The binder covers a mostly helical surface of a YciI family protein from Stutzerimonas urumqiensis, where nonpolar side chains mix with polar and charged ones. It is a 76-residue minibinder that lays two helices across this patch. Every structure and binding effect described here is computed, not measured.

Target sequence: MNYLCLIYLAREAFDHPVVAEALDEQTDACLDTWRQRAVLLAGGPLQPSETATTLRLRHGQLLLDDDPVAPADELVRFCLIEARDLNDAIRLAASLPCGRLGGIRIHPVAPSRTRDTLTTHPANPNERFTS

Starting binder: SREARVRYLENVLDELQEFLEEIEEEIEELKREGEGSKERLEEDEEARKQLIKFMAKIEKALEEERRKLEEERRQQ

Predicted structure:
């Protein structure tokens, strides 16, 4: 099953360059081993939250929020992982030090129930309906 | 302040030391199981290895900050 992990860093750690850089390096090293073992399907660091944009469409109007207030914890990375179950996903995420210096939010990814062309394998004709 | 940076780095190392102890306890539990836990054990050993490297970087940074703090105090 697939799990989306959102990795947050506490404001104090994010604003401390030595800690943030060392943590980023060690997280990359861990994720490289997950990638080699096909546990990591996708992932990467995110630019600061100040660069984020929220799009809303209301009554045919485009609404953009281009100056959000930064939260106490900073979302710094995402990763999509393959794990046997939620307990396995938690174990993998808990091996990263960022859980101690922030937090990791784990979302089980819902299986596709329709013909969904947004899969990671667009050349696969056996979409969710046939498997 | 440098004193605050030193205290923060000390707190980070305390957190990482507790984390290391938890990983090491889990590794010992997996070794006692001895059956189909071999893959999980290898993952935890790698996580331990990466944590030790991270702690070493923070320890080096802390040593540098303490040295600079001592130097600043002698100039006052």
């Amino acid at each position: 099953m697939n799990y989306l992990c959102l990795i947050y860093l506490a404001r104090e750690a994010f604003d401390h360059p030595v800690v943030a850089e060392a943590l980023d390096e060690q997280t990359d090293a861990c994720l490289d081993t997950w990638r080699q073992r096909a546990v990591l399907l996708a992932g990467g660091p995110l630019q600061p939250s100040e660069t984020a944009t929220t799009l809303r469409l209301r009554h045919g109007q485009l609404l953009l929020d281009d100056d959000p207030v930064a939260p106490a914890d900073e979302l710094v990375r995402f990763c999509l992982i393959e794990a046997r179950d939620l307990n396995d996903a938690i174990r993998l995420a808990a091996s990263l030090p960022c859980g101690r210096l922030g937090g990791i939010r784990i979302h089980p990814v819902a299986p596709s129930r329709t013909r969904d062309t947004l899969t990671t394998h667009p050349a696969n004709p056996n979409e969710r309906f046939t498997s | 302040s440098r004193e605050a940076r030193v205290r923060y780095l000390e707190n980070v190392l305390d957190e990482l030391q507790e984390f290391l102890e938890e990983i090491e306890e889990e590794i010992e539990e997996l070794k006692r199981e001895g059956e189909g836990s071999k893959e999980r054990l290898e993952e935890d050993e790698e996580a331990r290895k990466q944590l030790i490297k991270f702690m070493a970087k923070i320890e080096k940074a802390l040593e540098e900050e303490r040295r600079k703090l001592e130097e600043e105090r002698r100039q006052q």

## Trial 1: Phe54Asn

Phe54Asn, in the binder's second helix, is predicted to enhance affinity. The phenylalanine lay against the target's Ala22, Leu23, Gln26, Pro97 and Leu101. Asparagine covers less surface but hydrogen-bonds to Gln26 and the backbone of Ala22, suggesting that a polar fit matters more here than bulk. The mutation is kept.

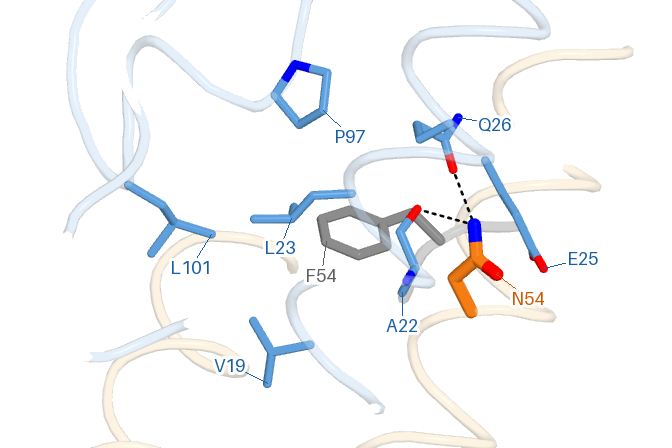
Phe54Asn, with the old side chain gray, the new one orange, and target residues including Ala22 and Gln26 blue. In every panel, a dashed line is a polar contact in that particular model; the discussion ignores those that don't recur across predictions.

## Trial 2: Tyr8Ile/Glu15Tyr/Phe19Tyr/Gln50Leu

This variant is modelled to bind far less tightly than the best design so far. On the first helix, Ile8 loses the hydrogen bond to the target's Ala13 backbone, and Tyr15 gives up a salt bridge to its Arg100. A new hydrogen bond from Tyr19 to the target's Ser95 backbone apparently cannot compensate.

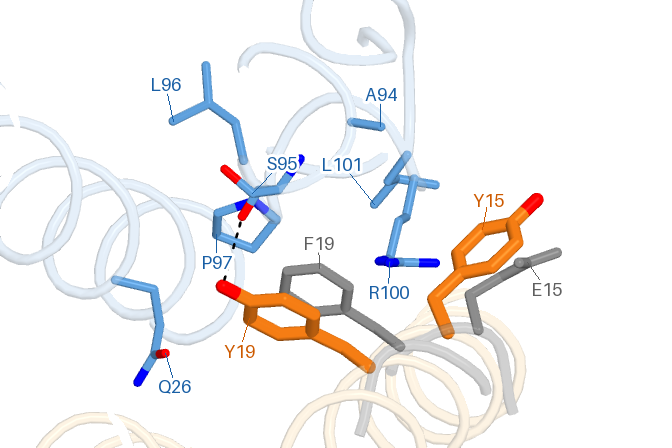
Phe19Tyr and Glu15Tyr beside the target's Ser95, Pro97 and Arg100.

## Trial 3: Leu9Ala/Arg40Ala/Glu43Arg/Leu51Thr

With these mutations, predicted binding goes down sharply. Reversing the charge at binder position 43 removes a salt bridge to the target's Arg37 and may repel it. Ala9 no longer reaches the target's His16, and the binder shifts.

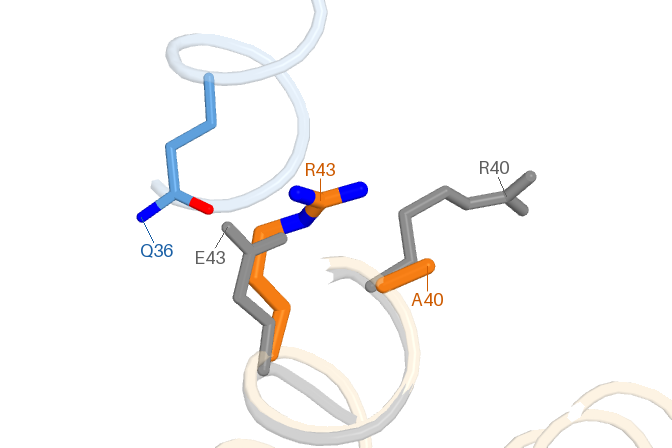
Glu43Arg and Arg40Ala with the target's Gln36, the old binder overlaid on the new pose.

## Trial 4: Arg5Val/Glu39Asp/Glu43Val/Leu51Thr

This set seems to enhance affinity in the prediction. On the second helix, Val43 trades the salt bridge with the target's Arg37 for nonpolar contact with its Trp34 and Leu92, while the binder's Glu42 takes over the bridge. Thr51 hydrogen-bonds to the target's Gln26. No single mutation can take the credit, and all four carry forward.

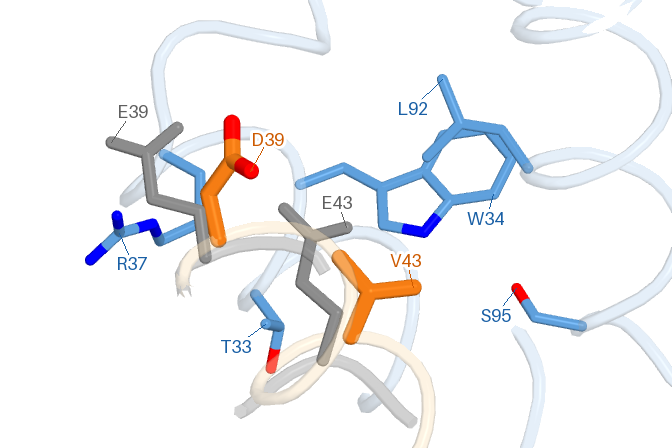
Glu43Val and Glu39Asp with the target's Trp34, Arg37 and Leu92, the old binder overlaid on the new pose.

## Trial 5: Asn11Leu/Glu15Val/Arg40Glu/Glu65Pro

The variant is predicted to bind more tightly than the best design so far. Leu11 reaches the target's Leu101, and Val15 swaps a salt bridge for packing against its Pro97, Arg100 and Leu101, plausibly a better match for this largely nonpolar spot. Glu40 pairs with the target's Arg37, whereas the old arginine sat near its like-charged Arg84. Pro65 makes no lasting contact. The binder settles into a new position, and all four mutations are kept.

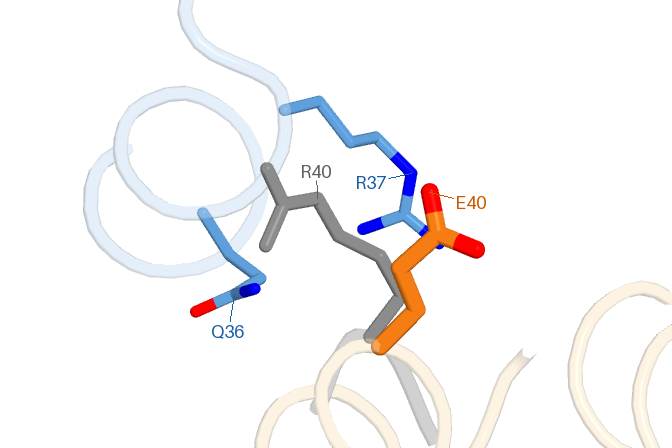
Arg40Glu with the target's Gln36 and Arg37, the old binder overlaid on the new pose.

## Trial 6: Tyr8Met/Glu26Asp/Glu40Asp/Ala47Leu

Here, computed binding goes down. Met8 cannot reproduce tyrosine's hydrogen bond to the target's Ala13. Asp40 keeps its salt bridge to the target's Arg37, but Asp26 does not. Leu47 adds contact with the target's Cys30 and Thr33, evidently too little to offset the losses.

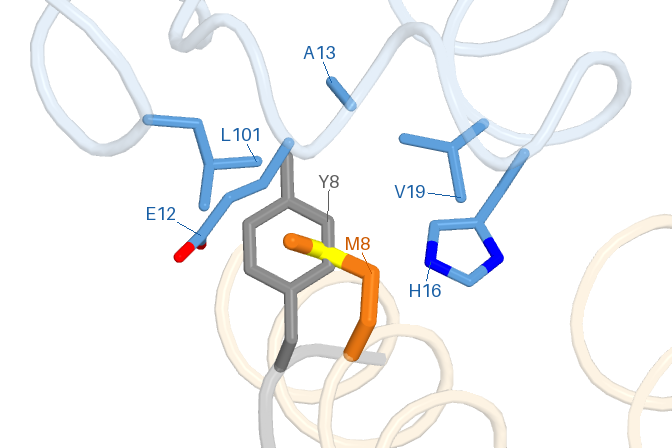
Tyr8Met beside the target's Glu12, Ala13 and His16.

## Trial 7: Val15Gln/Val43Met/Thr51Tyr/Asn54Phe

These mutations are expected to diminish affinity greatly. Aromatic rings at binder positions 51 and 54 remove their hydrogen bonds to the target's Gln26, and Gln15 loses the packing on its Pro97 and Leu101. The binder moves, perhaps to accommodate the added bulk.

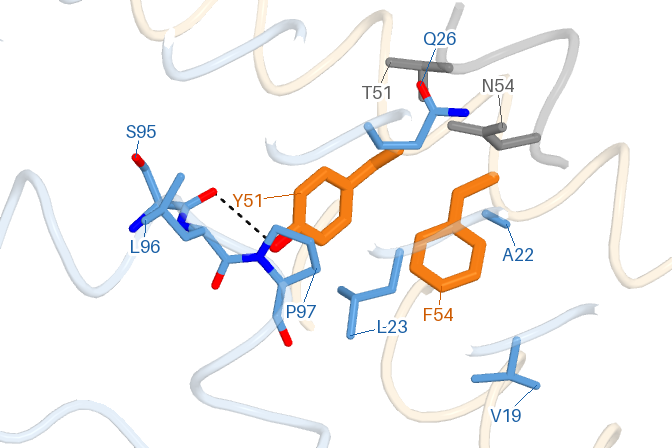
Asn54Phe and Thr51Tyr with the target's Ala22, Gln26, Leu96 and Pro97.

## Trial 8: Ile23Phe

The Ile23Phe variant is modelled to bind about as tightly as the best design so far. The new ring on the first helix reaches the target's Cys30, while the binder's Phe19 leaves that residue for the target's Ser95, Leu96 and Pro97. This looks like an even trade, and it is not kept.

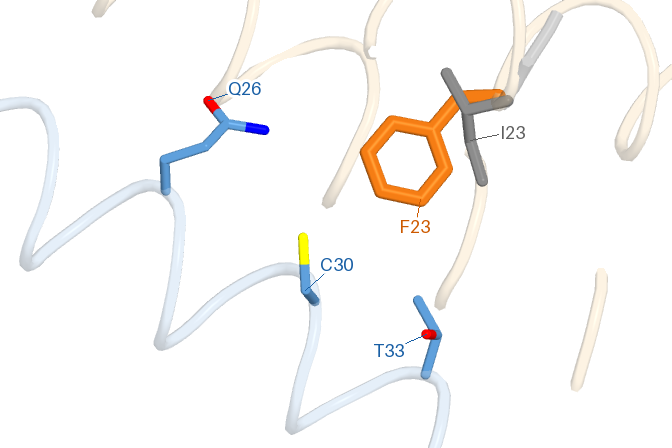
Ile23Phe near the target's Gln26, Cys30 and Thr33.

## Trial 9: Tyr8Ile

With Tyr8Ile alone, predicted binding drops steeply. Tyrosine rested against the target's Glu12, Ala13 and His16 and hydrogen-bonded to the Ala13 backbone. Isoleucine has neither the ring nor the hydroxyl, and the binder can no longer be placed reliably, which suggests that Tyr8 is an anchor.

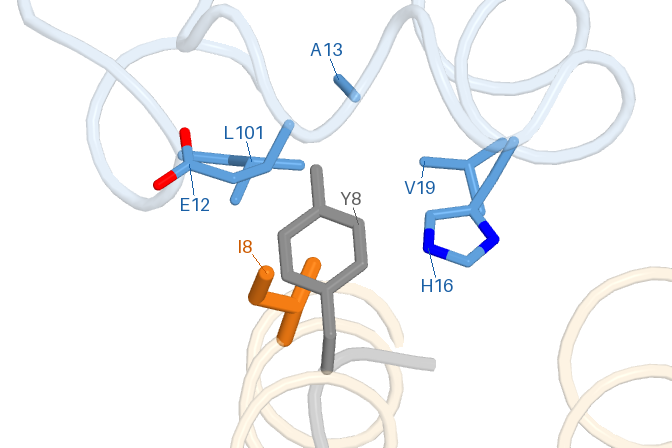
Tyr8Ile with the target's Glu12, Ala13 and His16.

## Trial 10: Val12Arg/Glu40Lys/Gln50Phe/Asn54Arg

This combination is predicted to diminish affinity severely. No dependable pose emerges, so only the old contacts offer clues. Arg12 would put a charge against the target's Val19 and Leu101, Lys40 would face its Arg37, and Arg54 may be too long to copy asparagine's hydrogen bonds.

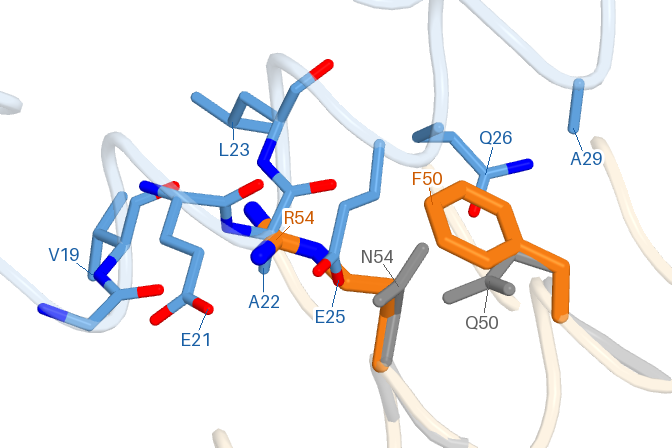
Asn54Arg and Gln50Phe with the target's Ala22, Glu25 and Gln26, the variant overlaid on the earlier pose.

## Trial 11: Leu30Ile

The Leu30Ile variant is computed to bind about as tightly as the best design so far. Either side chain only grazes the target's Arg37. The binder's Glu40 loses its salt bridge to that arginine at no evident cost. Leucine stays.

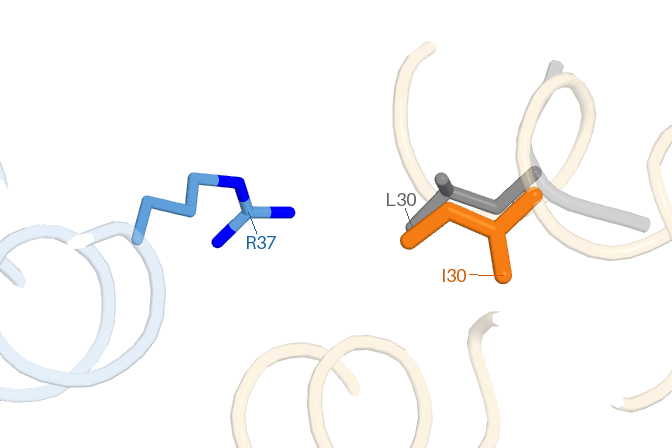
Leu30Ile beside the target's Arg37.

## Trial 12: Glu26Asp

With Glu26Asp, predicted binding stays put. The shorter acid loses its salt bridge to the target's Arg37, perhaps tolerably because the binder's Glu40 and Asp44 also pair with it. The decline in trial 6 therefore probably involves the other mutations. Glutamate stays.

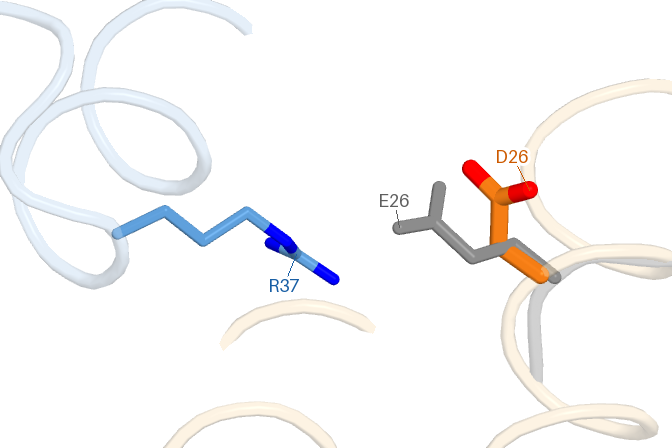
Glu26Asp beside the target's Arg37.

## Trial 13: Glu18Asp/Phe19Leu/Val43Ala/Lys57Glu

These mutations seem to cut modelled affinity sharply, and the binder's placement becomes uncertain. Lys57 formed salt bridges with the target's Glu21 and Glu25, so a glutamate there is likely repelled. The other mutations shorten side chains that touched the target's Arg100, Cys30 and Thr33, and may contribute too.

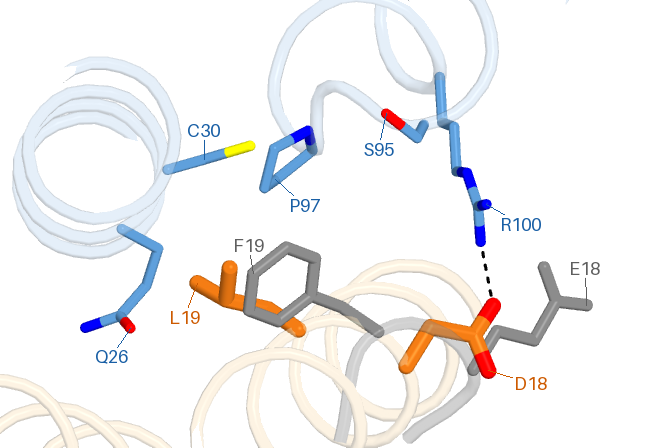
Phe19Leu and Glu18Asp with the target's Cys30, Pro97 and Arg100.

## Trial 14: Tyr8Leu/Val12Asp/Glu40Asp/Val43Thr

This variant is expected to bind far less tightly than the best design so far. Its pose is too uncertain to read new contacts from. Losing the binder's Tyr8 is one likely cause, and placing the charged Asp12 against the target's nonpolar Val19 and Leu101 is another.

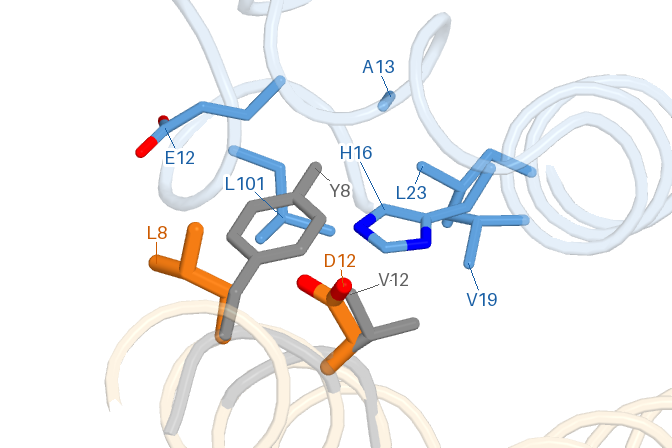
Tyr8Leu and Val12Asp with the target's Ala13, Val19 and Leu101, the variant overlaid on the earlier pose.

## Trial 15: Asp39Glu/Asp44Ala/Gln50Phe/Asn54Phe

For this set, computed binding falls a long way. The phenylalanines pack against the target but give up hydrogen bonds to its Ala22, Glu25 and Gln26, and Ala44 drops a salt bridge to its Arg37. The binder shifts, taking Leu11 and Val15 off the target's Leu101.

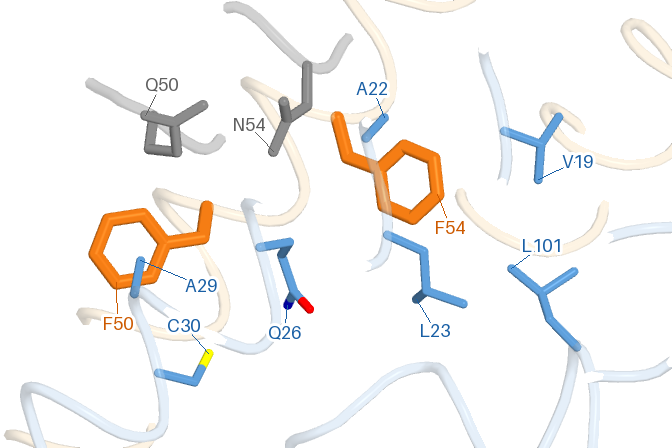
Asn54Phe and Gln50Phe with the target's Ala22, Gln26 and Ala29.

## Trial 16: Glu22Tyr/Gln50Met/Lys57Arg/Ala61Tyr

Together these are predicted to leave affinity intact. Arg57 preserves the salt bridges to the target's Glu21 and Glu25. Met50 loses a hydrogen bond to that same Glu25, while Tyr61 gains one to the target's His16, possibly balancing it. None is kept.

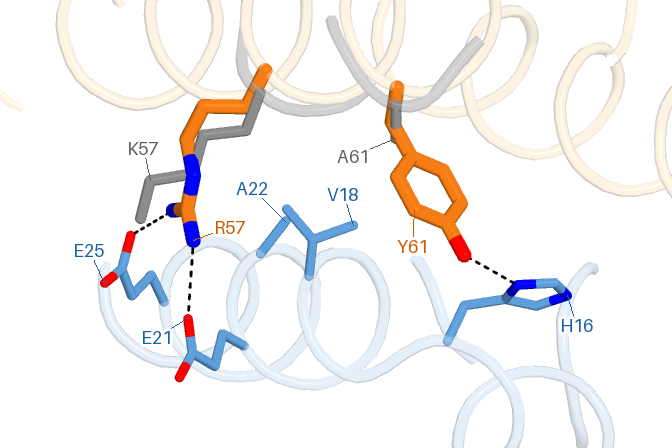
Lys57Arg and Ala61Tyr with the target's His16, Glu21 and Glu25.

## Trial 17: Tyr8Phe/Leu9Phe/Val12His/Glu22Gln

The variant is modelled to bind much less tightly than the best design so far. Phe8 retains the ring's packing but lacks the hydroxyl for bonding to the target's Ala13. His12 brings a larger, more polar group against the target's Val19, Leu23 and Leu101. Either could matter, but neither is tested alone.

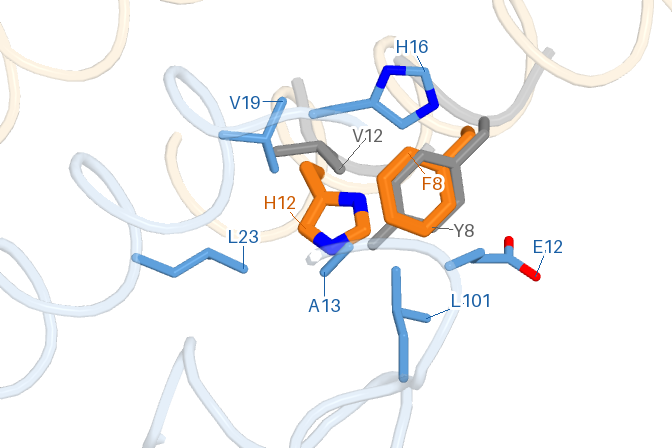
Tyr8Phe and Val12His with the target's Ala13, Val19 and Leu101.

## What this target wants

The best design overall comes from trial 5 and combines the mutations of trials 1, 4 and 5. It is predicted to bind far better than the starting binder, with a confidently modelled interface.

Final binder: SREAVVRYLELVLDVLQEFLEEIEEEIEELKREGEGSKDELEVDEEARKQTIKNMAKIEKALEEPRRKLEEERRQQ

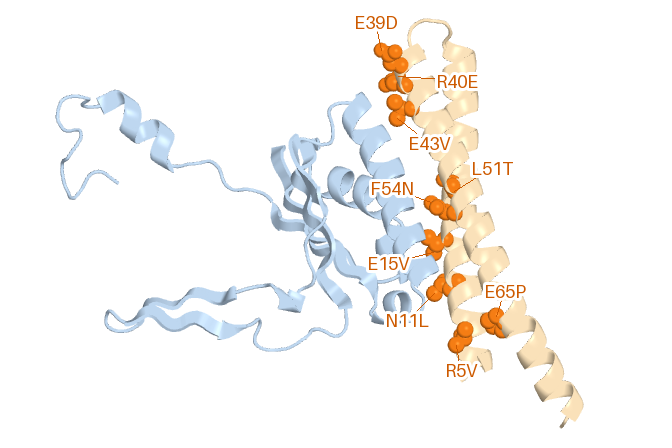
The final complex, with the target pale blue, the binder pale orange, and side chains that differ from the start as orange spheres.

On the binder's first helix, the predictions favor tyrosine at position 8, packed against the target and hydrogen-bonded to its Ala13 backbone. Every variant lacking it fares worse. They also favor nonpolar residues at 11, 12 and 15 around the target's Leu101, although that evidence comes from combined mutations.

On the second helix, they favor small polar side chains, Asn54 most clearly and Thr51 less certainly, facing the target's Gln26. A positive charge at binder position 57 appears to suit the target's Glu21 and Glu25. Acidic residues suit its Arg37, though a single salt bridge there seems dispensable.

The predictions argue against replacing the binder's Tyr8 or restoring a ring at 54. More tentatively, they disfavor charged or bulky polar residues at 12, and like charges facing each other across the interface.